Client: The target is the type II toxin-antitoxin system MqsR family toxin from Companilactobacillus, and we start from an antibody Fv.
Target sequence: MANPNDIKKVIEAIKKKRFFWKLSHRSKNYQTLSILGLGEEAIFNIIYNDLSWRDYSSGPLLDDHIPPIPGNIWIFGLTISNQKCYLKFQDKPSGIIMWISIHKQEYPLYLPYK
Starting heavy and light chains, each numbered sequentially: VH: QVQLVQSGAEVKKPGSSVKVSCKASGGSFSVFANSWVRQAPGQGLEWMGSITPIFGTANYAQKFQGRVTITADESTSTAYMELSSLRSEDTAVYYCARPDSPDSTHWGQGTLVTVSS VL: DIQMTQSPSSVSASVGDRVTITCRASQGVDKDLNWYQQKPGKAPKLLIYAVSNLASGVPSRFSGSGSGTDFTLTISSLQPEDFATYYCQQYFDYITFGQGTKVEIK

Folding the sequences together gives this model.
């Protein structure tokens, strides 16, 4: 479990790298965009503006592939347009921030600092 | 403007180690990936590894795993690459590079490392 | 590691010629592919990012296409300053470069 200062650094870092954000082409992500009535750029702007360190759930974690794809995994919970969302990104060796998951929470997400 | 200035050329014996530095000025050091890429004479580009200084964890190409160590010092805005157990085939120009945006990558001037007996 | 294979290894061409360089990945890399240009004695220069987007200051005679495993760099009308070596680079999983394609004066 990361401490608050590390989480703040992670959030600062990914926001400074806004141009490196990519959304994974998973159907659940696009289903969520459709349900919320948001495009990819719009949902990224909401995350950029609203994500804070207290939204932290877990990380750094290894990717769940075998073998793991390199880069730390970070998981957050954020309410977007009155919908509780599950957010997961990977910080890849290239510097890309890959948003693996942006979708509705299917189960309660534990947020240790809220 | 971002500038990457590398340490000077080195001549090394087989079996020794070399540590090349890459000092950044301008831009944000801590959040962007710092990559090391080498090029042997007349050969292509070869990625060795990278580090994002604020995260502290380096990633290495499989070929160099166990011989290369990449580090960053945020206080001096300097990245380092150390290659151990040098062989003659490690003779190359070593570059540091930093992509500050998707459409722009800054490169150091290169550091020639010559490994000869 | 994902291996990147460029073709051809070299091409001899005249000013005004259309030049096509291909790059094949050993497994899918989505659109995580860049092209670099390098002149002798110089550091590489980013030419195209994410398959098809021109880097800052790159002229429109350069274009890129492809996805997955097969990618192409095209120079529509070769200019004197385009004689260089070109590298593809994937960044999907770690980072690897192709072996390079040298474009020479015919």
């Amino acid at each position: 479990m990361a401490n608050p200062n590390d989480i703040k650094k992670v959030i600062e870092a990914i926001k400074k790298k806004r141009f490196f954000w990519k959304l994974s082409h998973r159907s659940k992500n696009y289903q969520t965009l459709s349900i919320l009535g948001l495009g990819e750029e719009a949902i990224f702007n909401i995350i950029y503006n609203d994500l804070s360190w207290r939204d932290y759930s877990s990380g750094p974690l290894l990717d769940d592939h075998i073998p793991p794809i390199p880069g730390n995994i970070w998981i957050f919970g954020l309410t977007i347009s009155n919908q509780k969302c599950y957010l997961k990104f990977q910080d890849k060796p290239s510097g890309i921030i890959m948003w693996i998951s942006i979708h509705k929470q299917e189960y309660p997400l534990y947020l240790p600092y809220k | 403007q971002v500038q990457l200035v590398q340490s000077g050329a080195e001549v090394k014996k087989p079996g020794s180690s070399v540590k090349v530095s890459c000092k950044a000025s301008g831009g944000s050091f801590s959040v962007f990936a710092n990559s090391w890429v080498r090029q042997a004479p007349g050969q292509g580009l070869e990625w060795m590894g990278s580090i994002t200084p604020i995260f502290g964890t380096a990633n290495y190409a499989q070929k160099f795993q166990g011989r290369v160590t990449i580090t960053a010092d945020e206080s001096t805005s300097t990245a380092y690459m150390e290659l151990s157990s040098l062989r003659s085939e490690d003779t190359a120009v070593y570059y540091c590079a930093r992509p500050d945006s998707p459409d722009s990558t800054h490169w150091g001037q290169g550091t020639l490392v010559t490994v000869s007996s | 590691d994902i291996q990147m294979t460029q073709s051809p290894s070299s091409v001899s061409a005249s000013v005004g010629d259309r030049v096509t360089i291909t790059c094949r990945a050993s497994q899918g890399v989505d659109k995580d592919l860049n092209w670099y240009q390098q002149k002798p004695g110089k550091a590489p220069k980013l030419l195209i990012y994410a398959v098809s987007n021109l880097a800052s200051g790159v002229p429109s005679r350069f274009s890129g296409s492809g996805s997955g495993t097969d990618f192409t760099l095209t120079i529509s009308s070769l200019q004197p300053e385009d004689f260089a070596t070109y590298y593809c680079q994937q960044y999907f999983d770690y980072i690897t470069f192709g072996q390079g394609t040298k474009v020479e004066i015919k």

Consultant: Whether a substitution strengthens, weakens or preserves binding is judged here by computation, and the structures are modelled too; nothing is measured.

Client: Step 1 is heavy I54W with light D30Q/Y91N. What happens?

Consultant: Heavy Ile54, in CDR2, packs against target Lys9 and Ala13. Light Asp30, in CDR1, only grazes target Lys22 and His25, while light Tyr91, in CDR3, lies on target Ser94 and Ile96. Predicted affinity falls steeply, so the working design stays as it was. The model offers no trustworthy pose, hence no new contacts to read. Losing the aromatic ring at 91 may contribute, but three substitutions share the blame.

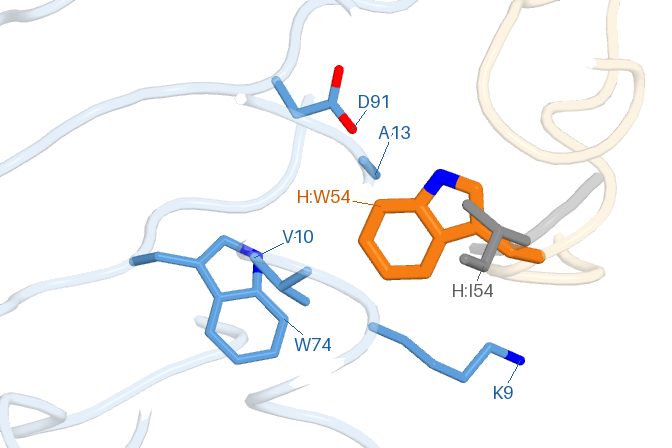
Heavy I54W, with the old side chain in gray, the new one in orange, and target Lys9, Val10, Ala13, Trp74 and Asp91 in blue. Each close-up shows one of several predicted models, with close polar atoms joined by dashes; some don't hold up in repeat predictions, and the text doesn't count them.

Client: Step 2 is light F92H alone. What does Phe92 do?

Consultant: It sits in CDR3, and its backbone hydrogen-bonds to target Lys92. With His there, predicted affinity drops sharply, and the working design is kept. Again the pose can't be relied on. The contacts don't explain the loss, since His has a backbone too.

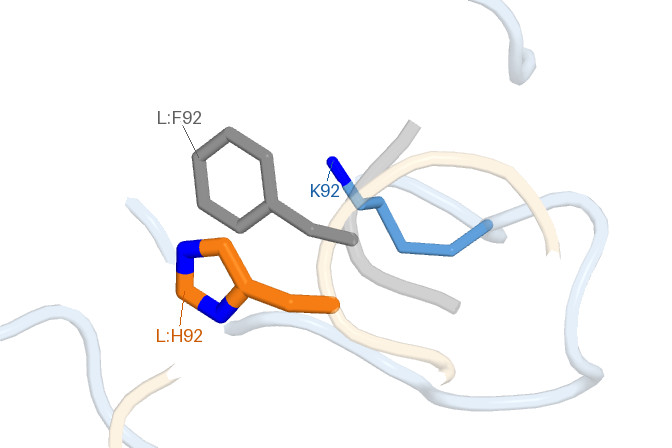
Light F92H, shown with target Lys92.

Client: Step 3 is light D32E/F92Y/I95N. How does that go?

Consultant: Asp32, in CDR1, forms a salt bridge with target Lys22. Phe92 makes its backbone bond to target Lys92, and Ile95, also in CDR3, packs on target Ser94. Together the three make predicted affinity fall, and the working design doesn't change. Glu32 now pairs with target Lys92 instead of Lys22. Tyr92 keeps the backbone bond and adds target Ile69, but Asn95 holds nothing steadily. Heavy Ser50 also loses its bond to the backbone of target Pro93, and heavy Phe55 its contact with target Asp91. Polar Asn may be a poor stand-in for greasy Ile, though the set can't isolate it.

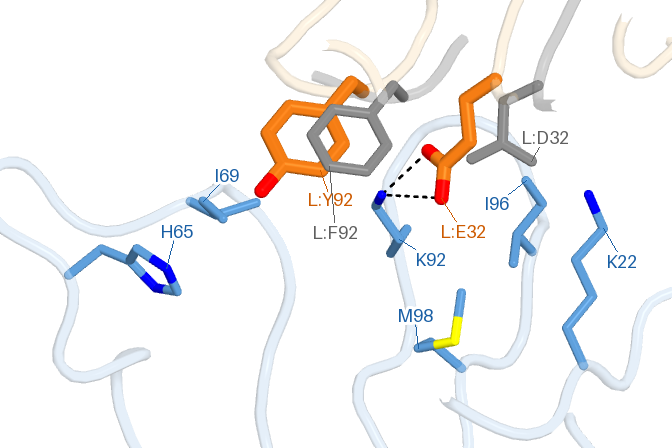
Light F92Y and D32E, shown with target Lys22, His65, Ile69, Lys92, Ile96 and Met98.

Client: Step 4 is heavy F32I. What is at stake?

Consultant: Phe32, in CDR1, packs against target Lys17 and Phe20. A steep fall in predicted affinity follows, so the working design stands. No dependable pose comes back. Probably the missing aromatic ring matters, as Ile can't offer one to target Phe20.

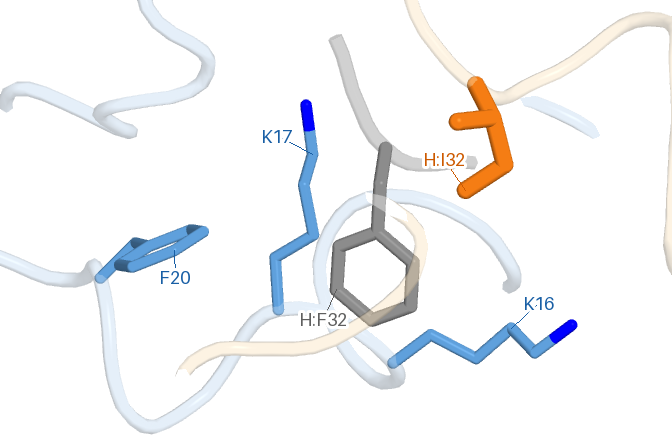
Heavy F32I, shown with target Lys16, Lys17 and Phe20.

Client: Step 5 is heavy S28E/P102D with light Y91H. And here?

Consultant: Heavy Ser28, in CDR1, brushes target Lys16. Heavy Pro102, in CDR3, packs on target Phe19 and Phe20, and light Tyr91 covers target Ser94 and Ile96. Predicted affinity falls far, and the working design is retained. The model settles on no clear arrangement. A charged Asp facing two Phe residues is a plausible cost, but not a proven one among three substitutions.

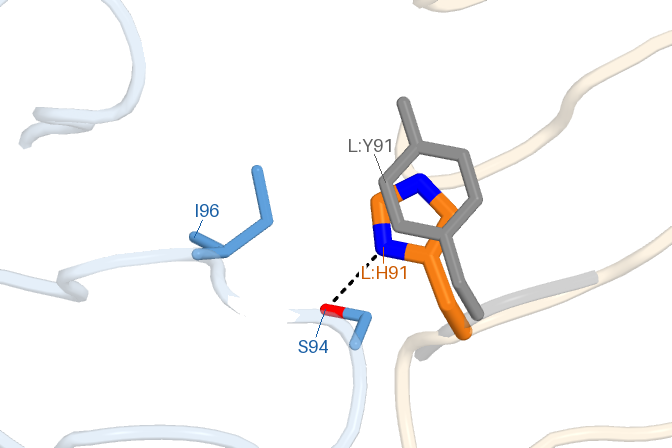
Light Y91H, shown with target Ser94 and Ile96.

Client: Step 6 is heavy A33G with light D30E/I95L. Does it hold?

Consultant: Heavy Ala33, in CDR1, lightly touches target Pro93, Ser94 and Gly95; light Asp30 grazes target Lys22 and His25; light Ile95 packs on target Ser94. The result is a large fall in predicted affinity, and the working design remains. Yet Glu30 gains a salt bridge with target Lys22, Leu95 reaches both Pro93 and Ser94, and heavy Val31 adds target Lys17. Only Gly33 loses its touch. These contacts don't account for so large a drop.

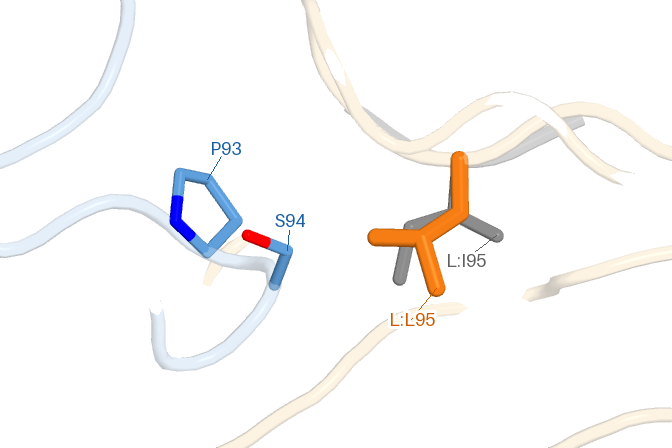
Light I95L, shown with target Pro93 and Ser94.

Client: Step 7 is light Y91G by itself. What follows?

Consultant: Tyr91 packs on target Ser94 and Ile96. Predicted affinity falls steeply without it, and the working design is unchanged. Gly91 merely skims target Lys92 and Ser94, and the whole pose shifts. Light Asp32 loses its salt bridge with target Lys22, and heavy Ser50 its bond to the Pro93 backbone. New contacts from light Asp30 to target Ser24, Lys31 to His25 and Phe92 to Ile69 don't make up for it. Likely the interface needs the bulk of an aromatic side chain here.

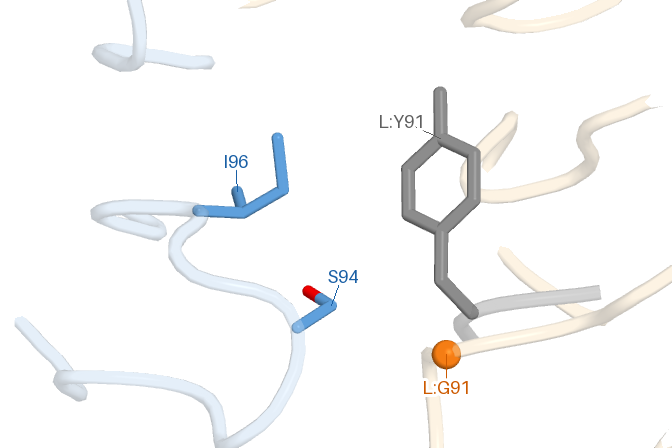
Light Y91G, shown with target Ser94 and Ile96.

Client: Step 8 is heavy V31P/F55L with light Y91G. What then?

Consultant: Heavy Val31, in CDR1, packs on target Ala13 and Lys16. Heavy Phe55, in CDR2, covers target Val10, Ala13 and Asp91, and light Tyr91 has the role just described. Predicted affinity falls, so the working design is kept. Pro31 retains only Lys16 and Leu55 only Val10, while Gly91 again just skims Lys92 and Ser94. Light Phe92 gains target Ile69, but Asp32 loses its salt bridge with Lys22. The contacts don't say why this drop is smaller than that of Y91G alone.

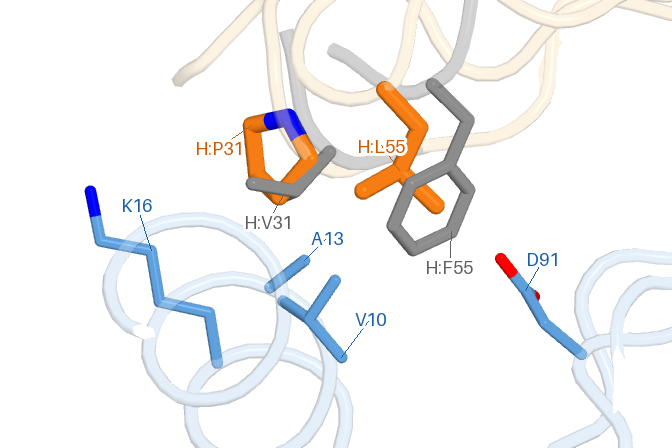
Heavy F55L and V31P, shown with target Val10, Ala13, Lys16 and Asp91.

Client: Step 9 is heavy P99A with light V29F/Y94V. What changes?

Consultant: Heavy Pro99, in CDR3, brushes target Phe20 and Ser94. Light Val29, in CDR1, has no steady target contact, and light Tyr94, in CDR3, packs on target Pro70. Predicted affinity rises, and this becomes the working design. Val94 now packs on target Pro93, Ala99 brushes only Phe20, and Phe29 still touches nothing steadily. Light Asp32 also packs on target Lys22 and Ile96, while Tyr91 trades its packing on Ser94 for a backbone hydrogen bond to it. Heavy Phe55 loses target Asp91. Small, nonpolar Val may suit Pro93, but the three share the credit.

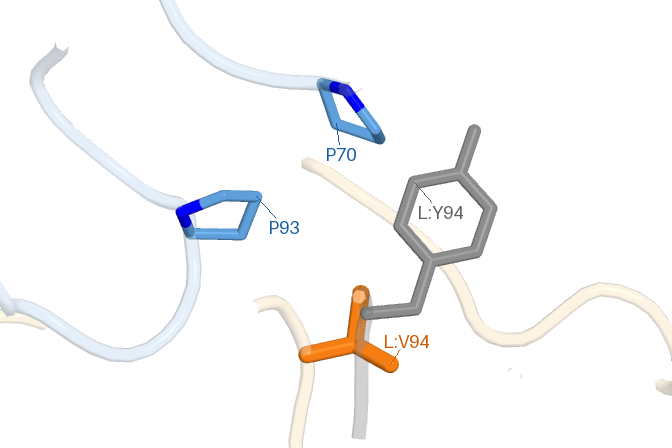
Light Y94V, shown with target Pro70 and Pro93.

Client: Step 10 is heavy S28I/D100N with light D30E. How does it fare?

Consultant: Heavy Ser28 brushes target Lys16, and heavy Asp100, in CDR3, brushes target Phe20. Light Asp30 now holds a salt bridge with target Lys22. Predicted affinity falls, leaving the working design in place. Ile28 packs on Lys16 and Asn100 still brushes Phe20, but Glu30 leaves Lys22 for target His25. Light Asp32 stops packing on Lys22 and Ile96; Tyr91 swaps its backbone bond to Ser94 for packing, and Val94 gains Pro70. Losing Asp30's charge pairing is one possible cost among several.

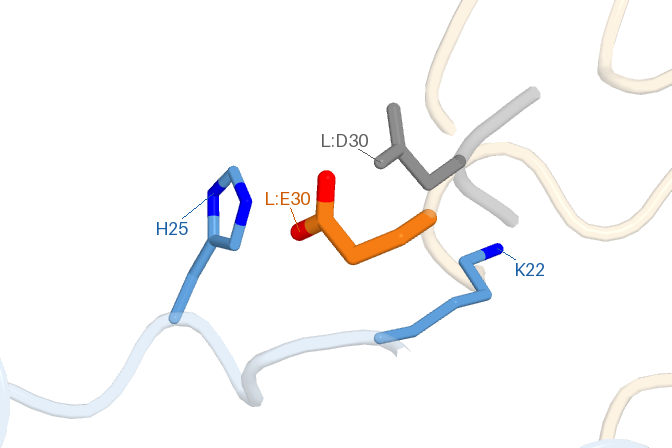
Light D30E, shown with target Lys22 and His25.

Client: Step 11 is heavy S28T/F55E with light D30G. Any better or worse?

Consultant: Heavy Ser28 brushes target Lys16, heavy Phe55 packs on target Val10 and Ala13, and light Asp30 pairs with target Lys22. Predicted affinity falls, and the working design stays. Glu55 hydrogen-bonds to target Asn72 but puts its negative charge near target Asp91, a likely penalty. Thr28 still only brushes Lys16, and Gly30 holds nothing. Heavy Trp47 and Asn59 gain target Pro93 and Pro70, and light Phe92 gains Met98. No single substitution can be singled out.

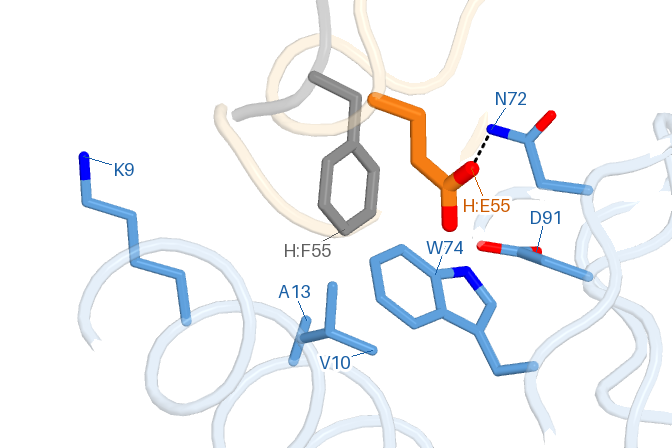
Heavy F55E, shown with target Lys9, Val10, Ala13, Asn72, Trp74 and Asp91.

Client: Step 12 is heavy S28N/S50D with light D32G. What is the effect?

Consultant: Heavy Ser28 brushes target Lys16, and the side chain of heavy Ser50, in CDR2, hydrogen-bonds to the backbone of target Pro93. Light Asp32 packs on target Lys22 and Ile96 and forms a salt bridge with Lys22. Predicted affinity plunges, so the working design is kept. No pose is firm enough to interpret. Gly32 removes a negative charge facing Lys22, a plausible part of the loss.

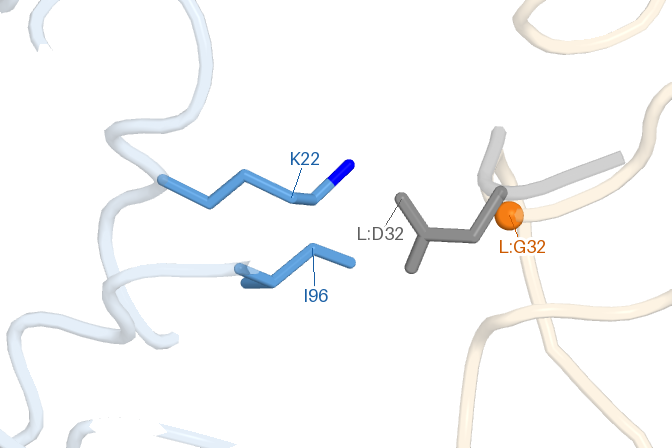
Light D32G, laid onto the earlier design's pose and shown with target Lys22 and Ile96.

Client: Step 13 is heavy N34L. Does that residue matter?

Consultant: Asn34, in CDR1, has no steady target contact. Predicted affinity rises, and N34L joins the working design. Leu34 doesn't touch the target steadily either, so contacts don't explain the gain; any effect is probably indirect.

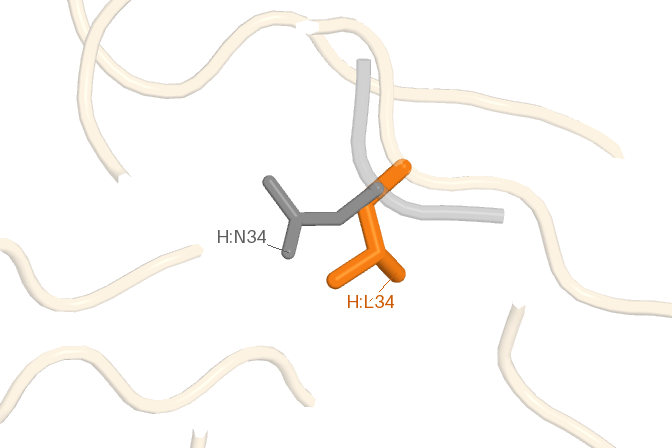
Heavy N34L, with no target residue close enough to be drawn.

Client: Step 14 is heavy A33S. What does it do?

Consultant: Ala33 lightly touches target Pro93, Ser94 and Gly95. Predicted affinity holds about level, and the working design keeps Ala. Ser33 does hydrogen-bond to the backbone of target Pro93, and light Asp93 packs on target Ile69. Perhaps the cost of burying a polar group cancels the new bond.

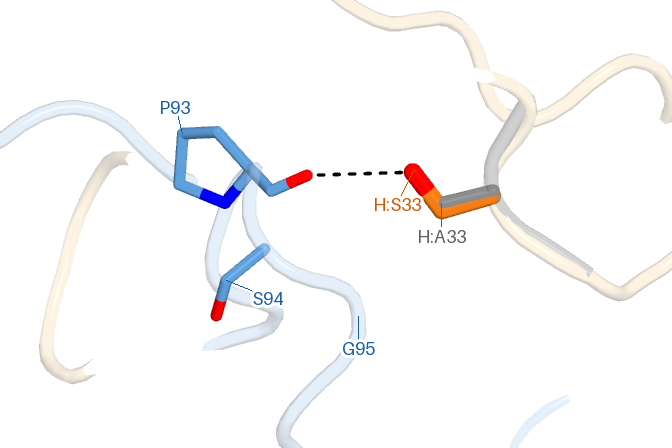
Heavy A33S, shown with target Pro93, Ser94 and Gly95.

Client: Step 15 is light D30P. What becomes of that contact?

Consultant: In the working design, Asp30 hydrogen-bonds to target His25 and packs on it. Predicted affinity falls, and Asp30 stays. Pro30 makes no steady contact, probably because it has neither the charge nor the polar side chain of Asp.

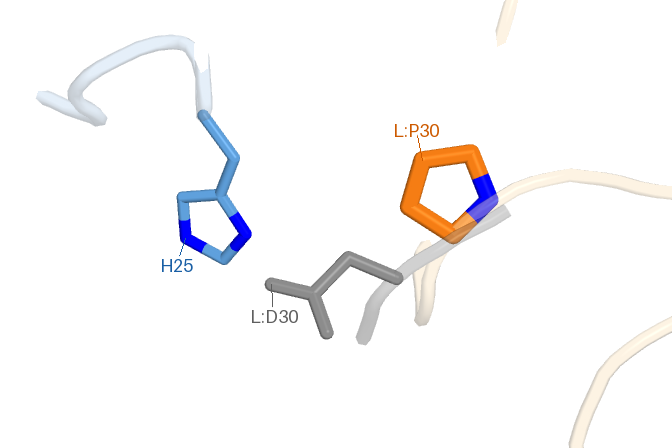
Light D30P, shown with target His25.

Client: Step 16 is heavy T105S with light A55Q/F92H. What is the outcome?

Consultant: Heavy Thr105, in CDR3, and light Ala55, in CDR2, have no steady target contact, while light Phe92 gives its backbone bond to target Lys92. Predicted affinity rises, and the set enters the working design. Ser105 and Gln55 still touch nothing steadily. His92 gives up the backbone bond and brushes target Lys92, Ser94, Ile96 and Met98, while heavy Ser101 gains target Phe19. The contacts don't clearly explain the gain. F92H fell steeply alone in step 2, so its effect seems to depend on its surroundings.

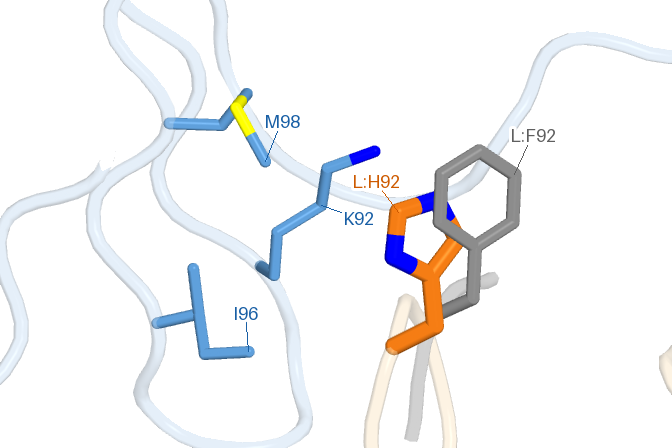
Light F92H, shown with target Lys92, Ile96 and Met98.

Client: Which design ends up best?

Consultant: The working design after step 16, with predicted affinity far above the start. It carries heavy N34L/P99A/T105S and light V29F/A55Q/Y94V/F92H.
Final heavy and light chains: VH: QVQLVQSGAEVKKPGSSVKVSCKASGGSFSVFALSWVRQAPGQGLEWMGSITPIFGTANYAQKFQGRVTITADESTSTAYMELSSLRSEDTAVYYCARADSPDSSHWGQGTLVTVSS VL: DIQMTQSPSSVSASVGDRVTITCRASQGFDKDLNWYQQKPGKAPKLLIYAVSNLQSGVPSRFSGSGSGTDFTLTISSLQPEDFATYYCQQYHDVITFGQGTKVEIK

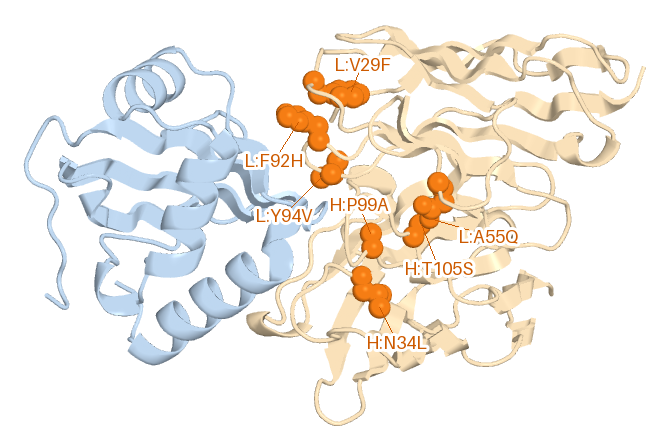
The whole final complex, with the target in pale blue, the binder in pale orange, and side chains that differ from the start as orange spheres.

Client: So what does this target want from a binder?

Consultant: The predictions favor a greasy heavy-chain face against the target's helices. Val31, Ile54 and Phe55 lie along Lys9, Val10, Ala13 and Lys16, while Phe32 and Pro102 meet Phe19 and Phe20. Phe32 has the clearest support, since Ile alone fails badly. Changes at 31, 54, 55 and 102 lose only in company, so the case for those residues is softer.

On the light chain, they favor an aromatic Tyr at 91, where Gly alone is costly, and short, acidic Asp at 30 and 32, near Lys22 and His25. Pro at 30 loses by itself; the other replacements at 30 and 32 fall only within sets. Nonpolar residues at 94 and 95 fit beside Pro93 and Ser94, though Val94 shares its credit, and Leu95 sits in a losing set despite good contacts.

Heavy Ser50 is worth keeping for its bond to the Pro93 backbone, while position 33 accepts Ala or Ser equally. What to avoid is loss of the aromatic ring at heavy 32 or light 91, and, more tentatively, acidic residues at heavy 55 or 102. Retest light 92 whenever its surroundings change, and don't count contacts alone: N34L helps without touching the target, and A33S gains a bond for no predicted benefit.